The starting design is a nanobody that lies against a largely helical surface of the flagellar protein FliT from Laribacter hongkongensis. Nothing here is measured in a lab: structures and outcomes alike are computed predictions.

Target: MAMSEPVHELHSVLRQLEAWLNSSGEDVSQLEAALTRYSEQAALLADLLEQDSVPADQLSGLAELHQRVFALMQSRHADLAHQLSSERQVTRIQRAYGG

Starting design: QVQLQESGGGLEQPGGSLRLSCATSGVDFDILRIGWYRQAPGKQRELVATFLGGFYIRYADFVEGRFTISRDNAKNTVYLQMNGLRPEDTAVYYCHAIFLDEEEDRILRYWGQGTQVTVSS

Modelled complex:
């Protein structure tokens, strides 16, 4: 187990989100499931960072992948707001990036 | 030299509002986590609200929807809007940030100096 499970899962789900956002994006249930999985794993990573329990080299590339996914979500913001059943996730994203 | 500078604390009445700011400077690293903790007299420091990565936000249960964390990337500033203040919110509020230095494979952790929030009876 060389990589913490939440780190591995976050890389995986962020790549899923990136792929969905770069596609025509018609399967909204797939998007909503990915966002839920992201939130669950992000919560676990937050706990590990609080405990100083993840080596820095495991986090390589994760920040850049986050930034790419956020930029894609911002560019599709109006379309996503109409497609998502959970508007709290969209509002959180806007508040987090503020601009 | 990384610096975290808090401002916006003060004295307020119950039910009132304050907006805390944390300006970051001297940073050319990726932000892994940034947010707010508080410490009341005789208590341990506790999480109030934090960002993780790009868009995950966690609030402590005691916030109960009264506080909102936000940020302005152009100004490198994180805010805590505090509404519905209660006497038990009296504490020193600290900005805390965790950065990743990918070039040196280091996690860097910084605390601000703190800003006092006092909610009178």
């Amino acid at each position: 187990m060389a990589m913490s499970e939440p780190v591995h899962e976050l890389h995986s789900v962020l790549r899923q989100l990136e792929a969905w956002l770069n596609s025509s994006g018609e399967d909204v249930s797939q998007l909503e499931a990915a966002l839920t999985r992201y939130s669950e794993q992000a919560a676990l990573l937050a706990d590990l960072l609080e405990q100083d329990s993840v080596p820095a080299d495991q986090l390589s590339g994760l920040a850049e992948l986050h930034q790419r996914v956020f930029a894609l979500m911002q560019s599709r913001h109006a379309d996503l707001a109409h497609q998502l059943s959970s508007e709290r996730q969209v509002t959180r994203i806007q508040r987090a990036y503020g601009g | 030299q990384v610096q975290l500078q808090e401002s916006g604390g003060g004295l307020e009445q119950p039910g009132g509002s304050l907006r805390l700011s944390c300006a970051t400077s001297g940073v050319d690293f990726d932000i892994l986590r940034i947010g707010w903790y508080r410490q009341a007299p005789g208590k341990q420091r506790e999480l109030v609200a934090t960002f993780l990565g790009g868009f995950y936000i966690r609030y402590a249960d005691f916030v109960e929807g009264r506080f909102t964390i936000s940020r302005d990337n152009a100004k490198n500033t994180v805010y805590l809007q505090m509404n519905g203040l209660r006497p038990e919110d009296t504490a020193v509020y600290y900005c805390h940030a965790i950065f990743l230095d990918e070039e040196e494979d280091r996690i860097l952790r910084y605390w601000g100096q703190g800003t006092q929030v006092t909610v009178s009876s």

Numbering runs sequentially along each chain, without an antibody scheme. In CDR2, the binder's Leu52 and Tyr56 rest on an alanine-rich target helix, while Phe55 meets a hydrophobic patch around the target's Tyr38 and Phe70. Binder arginines 33, 58 and 109 pair with the target's Glu50, Asp47 and Asp52, respectively. Each design is compared with the parent sequence, the best so far.

## Design 1: CDR2 and CDR3 aromatics

F55Y+I107F+R109W is predicted to be deleterious. The swaps add a hydroxyl at the hydrophobic patch, enlarge a side chain beside the target's Ala56 and Leu59, and remove the charge facing its Asp52. No reliable pose emerges to separate their effects.

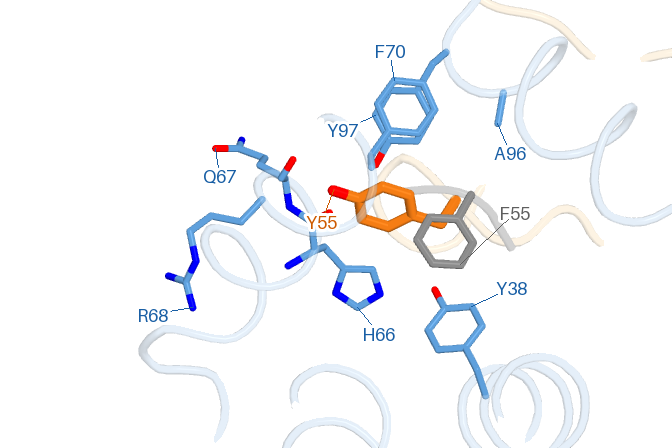
F55Y laid onto the parent pose near target Tyr38, Phe70 and Tyr97, with the old side chain gray, the new one orange and target residues blue. Throughout, dashed lines are the polar contacts of just the one model drawn; the description keeps to bonds found in a majority of the models.

## Design 2: positions 33 and 102

R33V+E102L is expected to hurt, and its placement is uncertain. In the parent, Arg33 bonds to the target's Glu50 and Ala46 backbone, and Glu102 to its Gly61 backbone. Neither hydrocarbon side chain can make such bonds.

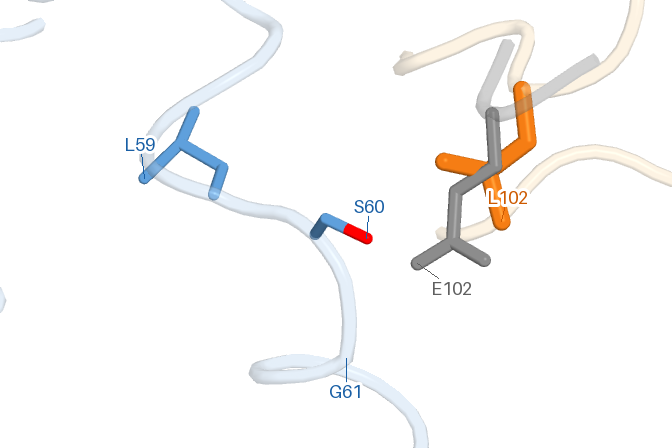
E102L laid onto the parent pose beside target Leu59, Ser60 and Gly61.

## Design 3: two arginines

The prediction for R58M+R109N is deleterious. Neutral side chains cannot keep the salt bridges to the target's Asp47 and Asp52, a plausible cause, although the complex is too uncertain to inspect.

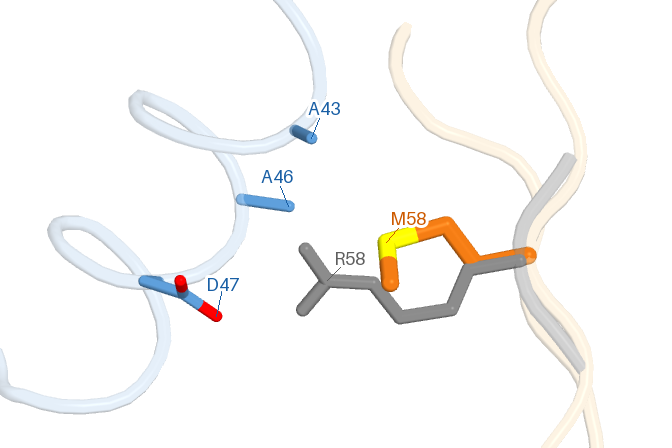
R58M laid onto the parent pose near target Ala43, Ala46 and Asp47.

## Design 4: positions 53 and 109

G53S+R109N is also expected to hurt. Serine adds a side chain where CDR2 grazes the target's His66, and asparagine again gives up the charge facing its Asp52. Without a dependable pose, either could be responsible.

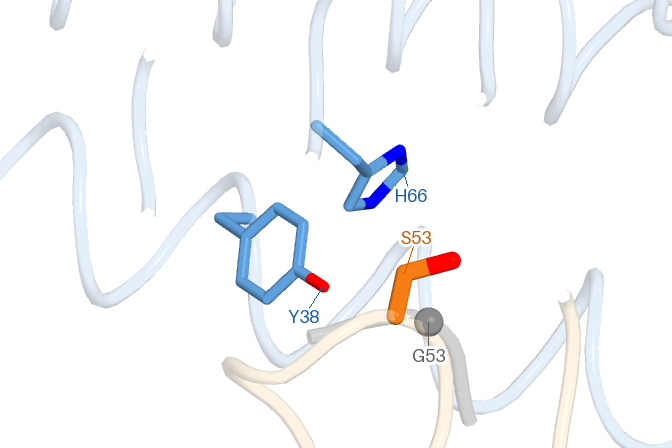
G53S with target Tyr38 and His66.

## Design 5: all three CDRs

L32P+L52I+R109I is predicted to be deleterious, with no settled placement. Proline constrains CDR1 where Leu32 lay against the target's Leu49 and Leu59, and isoleucine changes the branching at 52. Every design replacing Arg109 has lost ground, suggesting that its charge matters, though it is never swapped alone.

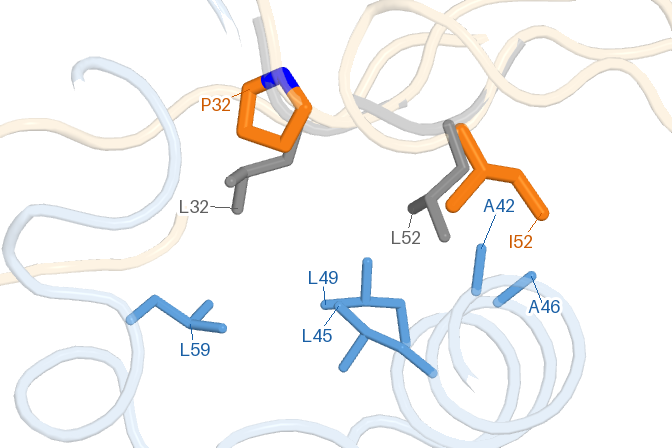
L52I and L32P laid onto the parent pose near target Leu45, Ala46, Leu49 and Leu59.

## Design 6: three CDR2 neighbours

G54E+F55L+Y56F is expected to hurt. It puts a carboxylate beside the target's Tyr38 and Tyr97, shrinks residue 55 and removes Tyr56's hydroxyl. Burying charge is usually costly, but no trustworthy pose confirms that explanation.

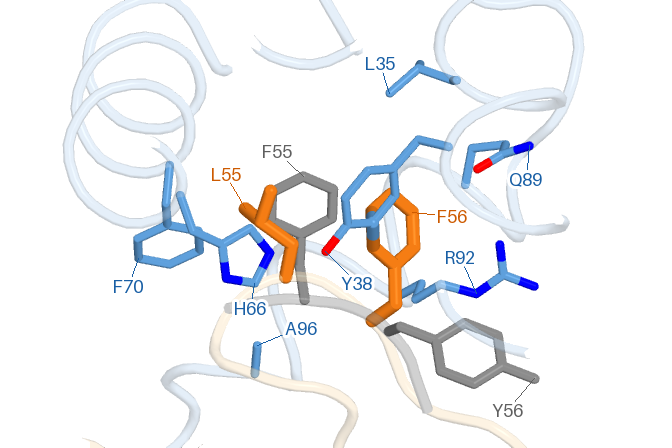
F55L and Y56F with target Leu35, Tyr38, Phe70 and Arg92.

## Design 7: positions 56 and 58

A strongly deleterious effect is predicted for Y56R+R58K, which finds no clear pose. Arginine replaces a ring that covered the target's Ala42 and Ala43. Lysine keeps the charge at 58, but may be unable to hold both the target's Asp47 and Ala43 backbone as arginine's forked tip does.

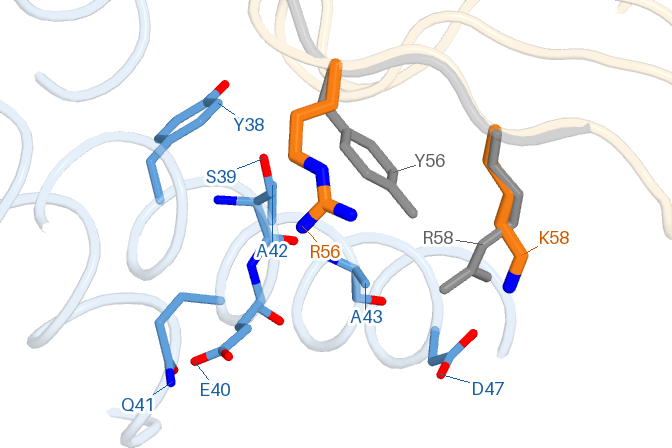
Y56R and R58K laid onto the parent pose near target Ala42, Ala43 and Asp47.

## Design 8: two leucines

L52I+L100V is predicted to be neutral, so the parent sequence stays. Ile52 keeps the target's Ala46, loses its Ala42 and Leu45, and gains a backbone hydrogen bond to its Tyr38. Val100 shifts from the target's Ala56 and Leu59 to Ser60 and Ala63. Gains and losses appear to balance.

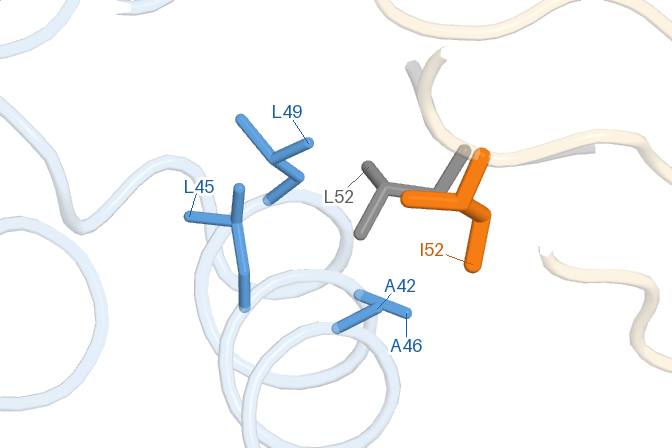
L52I with target Ala42, Leu45, Ala46 and Leu49.

## Design 9: three acidic residues

D30S+E102Y+D105L is expected to hurt badly. The original residues touch the target's Ala63, Gly61 and Asp57, respectively. These modest contacts do not explain so large a drop, and the new placement is unresolved.

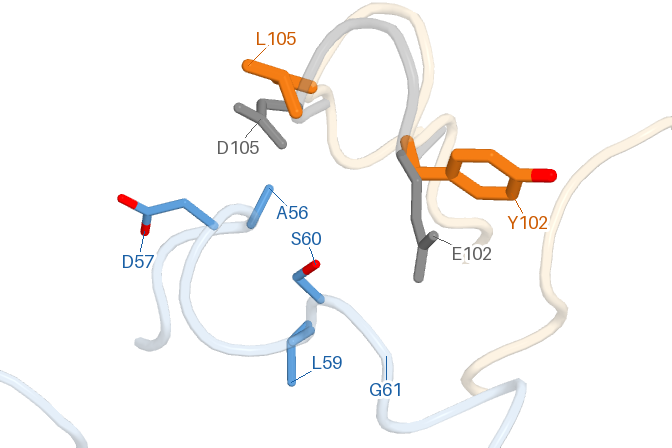
E102Y and D105L laid onto the parent pose near target Asp57, Ser60 and Gly61.

## Design 10: positions 54 and 55

G54F+F55L is predicted to be beneficial and becomes the parent sequence. Where glycine only skimmed the surface, Phe54 nestles among the target's Leu14, Tyr38, His66, Val69, Phe70, Met73 and Tyr97. Leu55 moves over to the target's Leu35, Arg92 and Ile93, while still touching Tyr38. Two hydrophobic side chains now cover more surface than one did, the likely source of the gain.

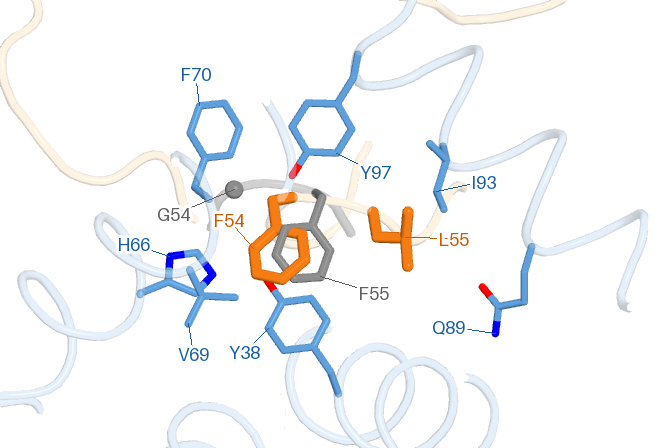
G54F and F55L with target Tyr38, Val69, Phe70, Ile93 and Tyr97.

## Design 11: positions 30 and 102

D30G+E102S is expected to hurt. In the new parent, Asp30 hydrogen-bonds to the target's His66, and Glu102 to its Gly61 and Leu62 backbone. Glycine hardly reaches this helix and serine keeps only the target's Ala63, so both seem too short.

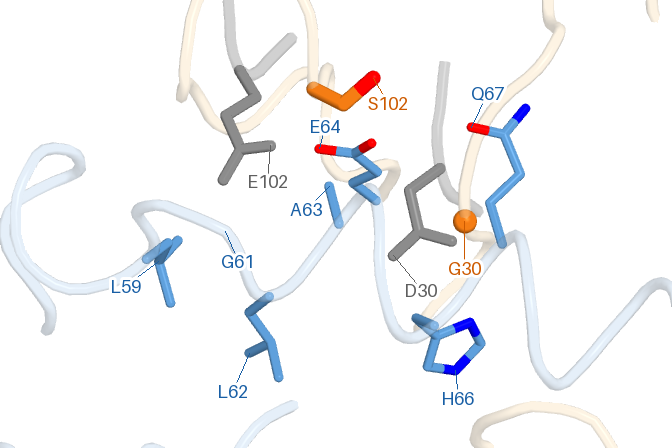
D30G and E102S with target Gly61, Leu62, Ala63 and His66.

## Design 12: two CDR1 positions

D30W+R33A is expected to help and is carried forward. Trp30 retains a hydrogen bond to the target's His66 and spreads over its Leu62 and Ala63. Ala33 gives up the salt bridge to the target's Glu50, showing that it is dispensable here. The binder's Leu52 also regains the target's Ala42 and Leu45, so better packing may explain the pair's gain.

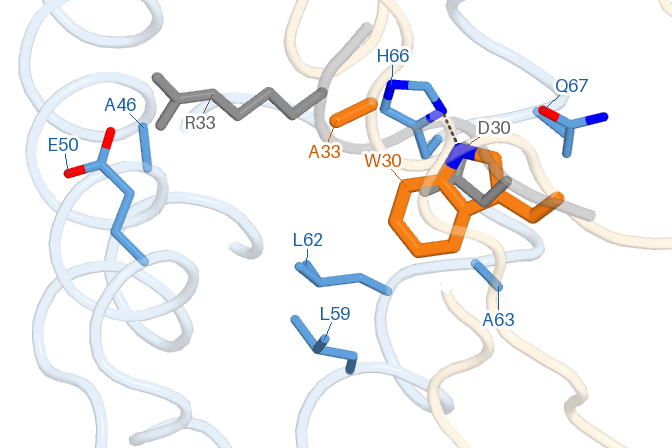
D30W and R33A with target Glu50, Leu62, Ala63 and His66.

## Design 13: positions 55 and 105

L55E+D105N is predicted to be strongly deleterious, leaving no credible pose. Glutamate brings charge to where leucine lay against the target's Tyr38, Arg92 and Ile93, a probable mismatch despite that arginine. Asparagine neutralizes the residue that hydrogen-bonded to the target's Ser60.

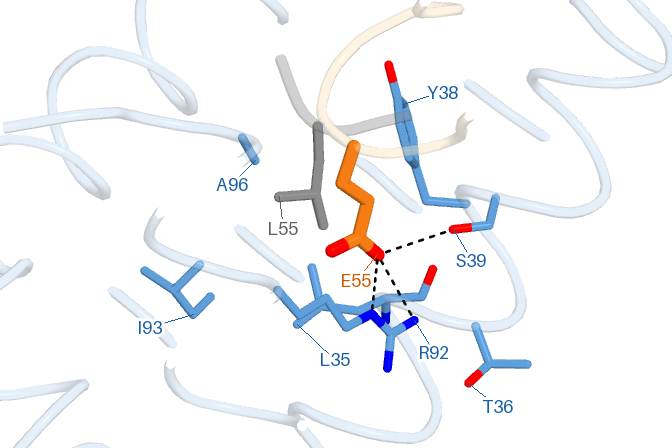
L55E with target Leu35, Tyr38, Arg92 and Ile93.

## Design 14: two CDR3 positions

L100M+D105E comes out neutral in the prediction and is not kept. Methionine covers the target's Ala56, Leu59 and Ser60 just as leucine does. Glu105 stays against the target's Asp57 but loses the Ser60 hydrogen bond, apparently at little cost.

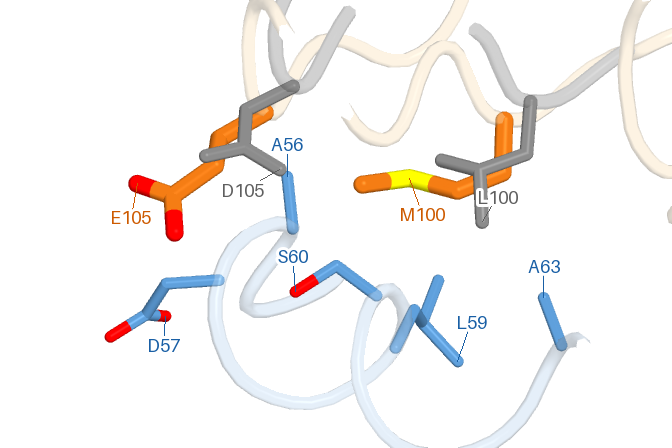
L100M and D105E with target Ala56, Asp57, Leu59 and Ser60.

## Design 15: positions 30, 54 and 107

W30D+F54E+I107V is expected to hurt severely. Of the pocket that held Phe54, glutamate touches only the target's Phe70. Asp30 keeps only the target's Ala63, while Val107 preserves contact with its Ala56. As in design 6, charge at 54 is a likely culprit.

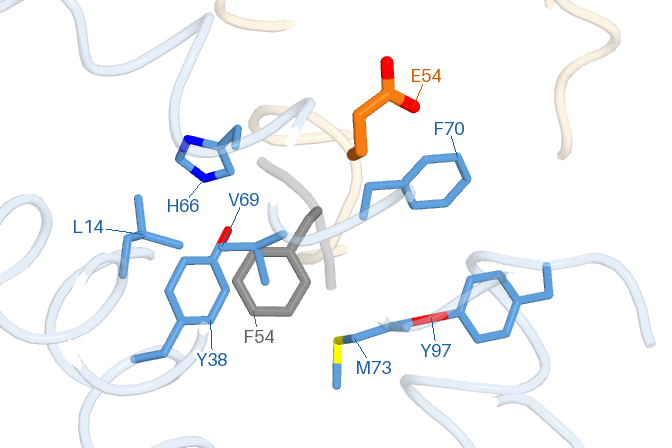
F54E with target Leu14, Tyr38, Val69, Phe70 and Tyr97.

## Design 16: positions 30 and 58

W30F+R58H is predicted to be highly deleterious. Phenylalanine still lies on the helix but lacks tryptophan's NH to bond with the target's His66. Histidine, shorter and mostly uncharged, loses Arg58's links to the target's Ala43 backbone, Asp47 and Glu50. Both losses may contribute.

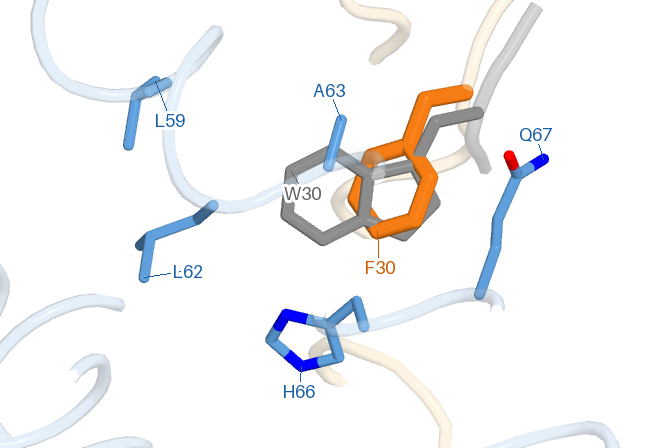
W30F with target Leu62, Ala63, His66 and Gln67.

## Design 17: positions 29, 54 and 106

F29V+F54L+R106E is predicted to be beneficial and becomes the parent sequence. Leu54 keeps the pocket's core, the target's Leu14, Tyr38, His66, Val69 and Phe70, but makes fewer contacts than phenylalanine. Before and after, residue 29 has no stable target contact and residue 106 merely brushes the target's Ala56. The contacts do not explain the gain.

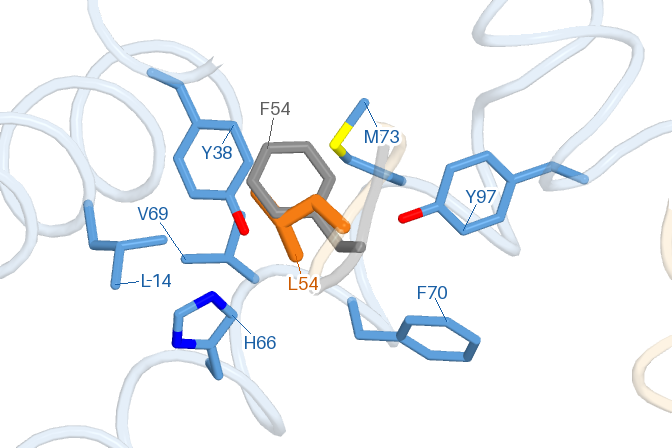
F54L with target Leu14, Tyr38, His66, Val69 and Phe70.

## Design 18: positions 51 and 55

F51A+L55S is expected to hurt greatly. Alanine loses the ring's contact with the target's Arg95 and Ala96, and serine hardly touches the surface that Leu55 covered. Binder residues 57, 68 and 70 also leave the target's Arg95, suggesting that this whole flank loosens.

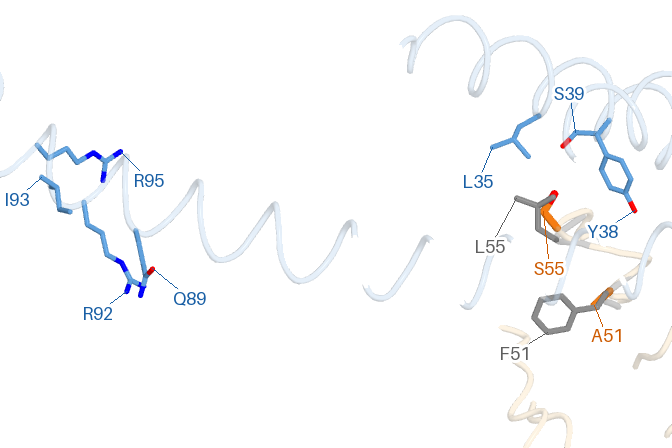
L55S and F51A with target Leu35, Tyr38, Arg92 and Arg95.

## Design 19: positions 51, 53 and 55

For F51L+G53L+L55N, the prediction is strongly deleterious. Leu53 gains packing against the target's Tyr38, Leu45 and His66, but Leu51 makes no lasting contact and Asn55 touches only the target's Ala96. The binder's Leu54 also loses the target's Val69, perhaps because its enlarged neighbour displaces it.

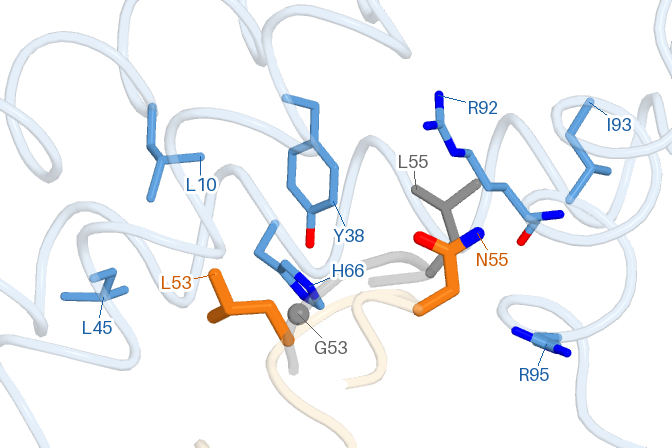
L55N and G53L with target Tyr38, Leu45, His66 and Arg92.

## What the predictions favor

Design 17 is the best overall, predicted to be far better than the start and to have a well-defined interface. It carries F29V+D30W+R33A+G54L+F55L+R106E.

Final design: QVQLQESGGGLEQPGGSLRLSCATSGVDVWILAIGWYRQAPGKQRELVATFLGLLYIRYADFVEGRFTISRDNAKNTVYLQMNGLRPEDTAVYYCHAIFLDEEEDEILRYWGQGTQVTVSS

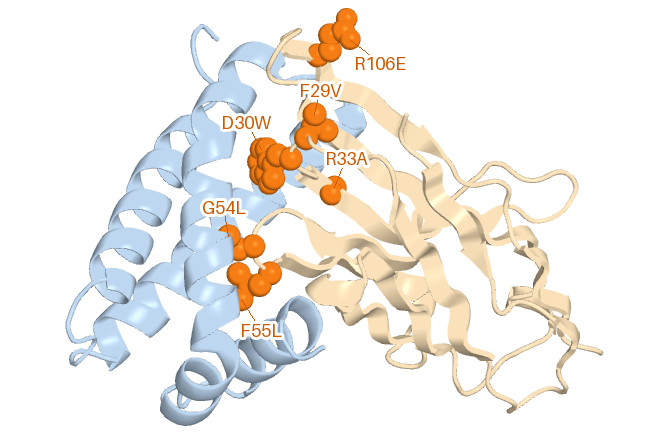
The whole final complex, with the target pale blue, the binder pale orange and side chains that differ from the start as orange spheres.

Because swaps always come in groups, preferences at single positions are inferences. The predictions favor a hydrophobic CDR2: leucine or phenylalanine at 54 in the pocket around the target's Tyr38 and Phe70, leucine beside it at 55, and Phe51 against the target's Arg95 and Ala96. Leu52 and Tyr56 cover the target's Ala42 region, while framework residues 68 and 70–73 support the flank near its C-terminus.

Around that core, they favor Trp30 against the target's His66, Leu32 against its Leu49 and Leu59, and arginines at 58 and 109 facing its acidic Asp47, Glu50 and Asp52. Glu102 is worth keeping, whereas position 100 tolerates other medium-sized hydrophobic residues and position 33 can be alanine. The designs to avoid put charge at 54, polar side chains at 55 or a side chain at 53, shrink Phe51, or replace Arg58 or Arg109.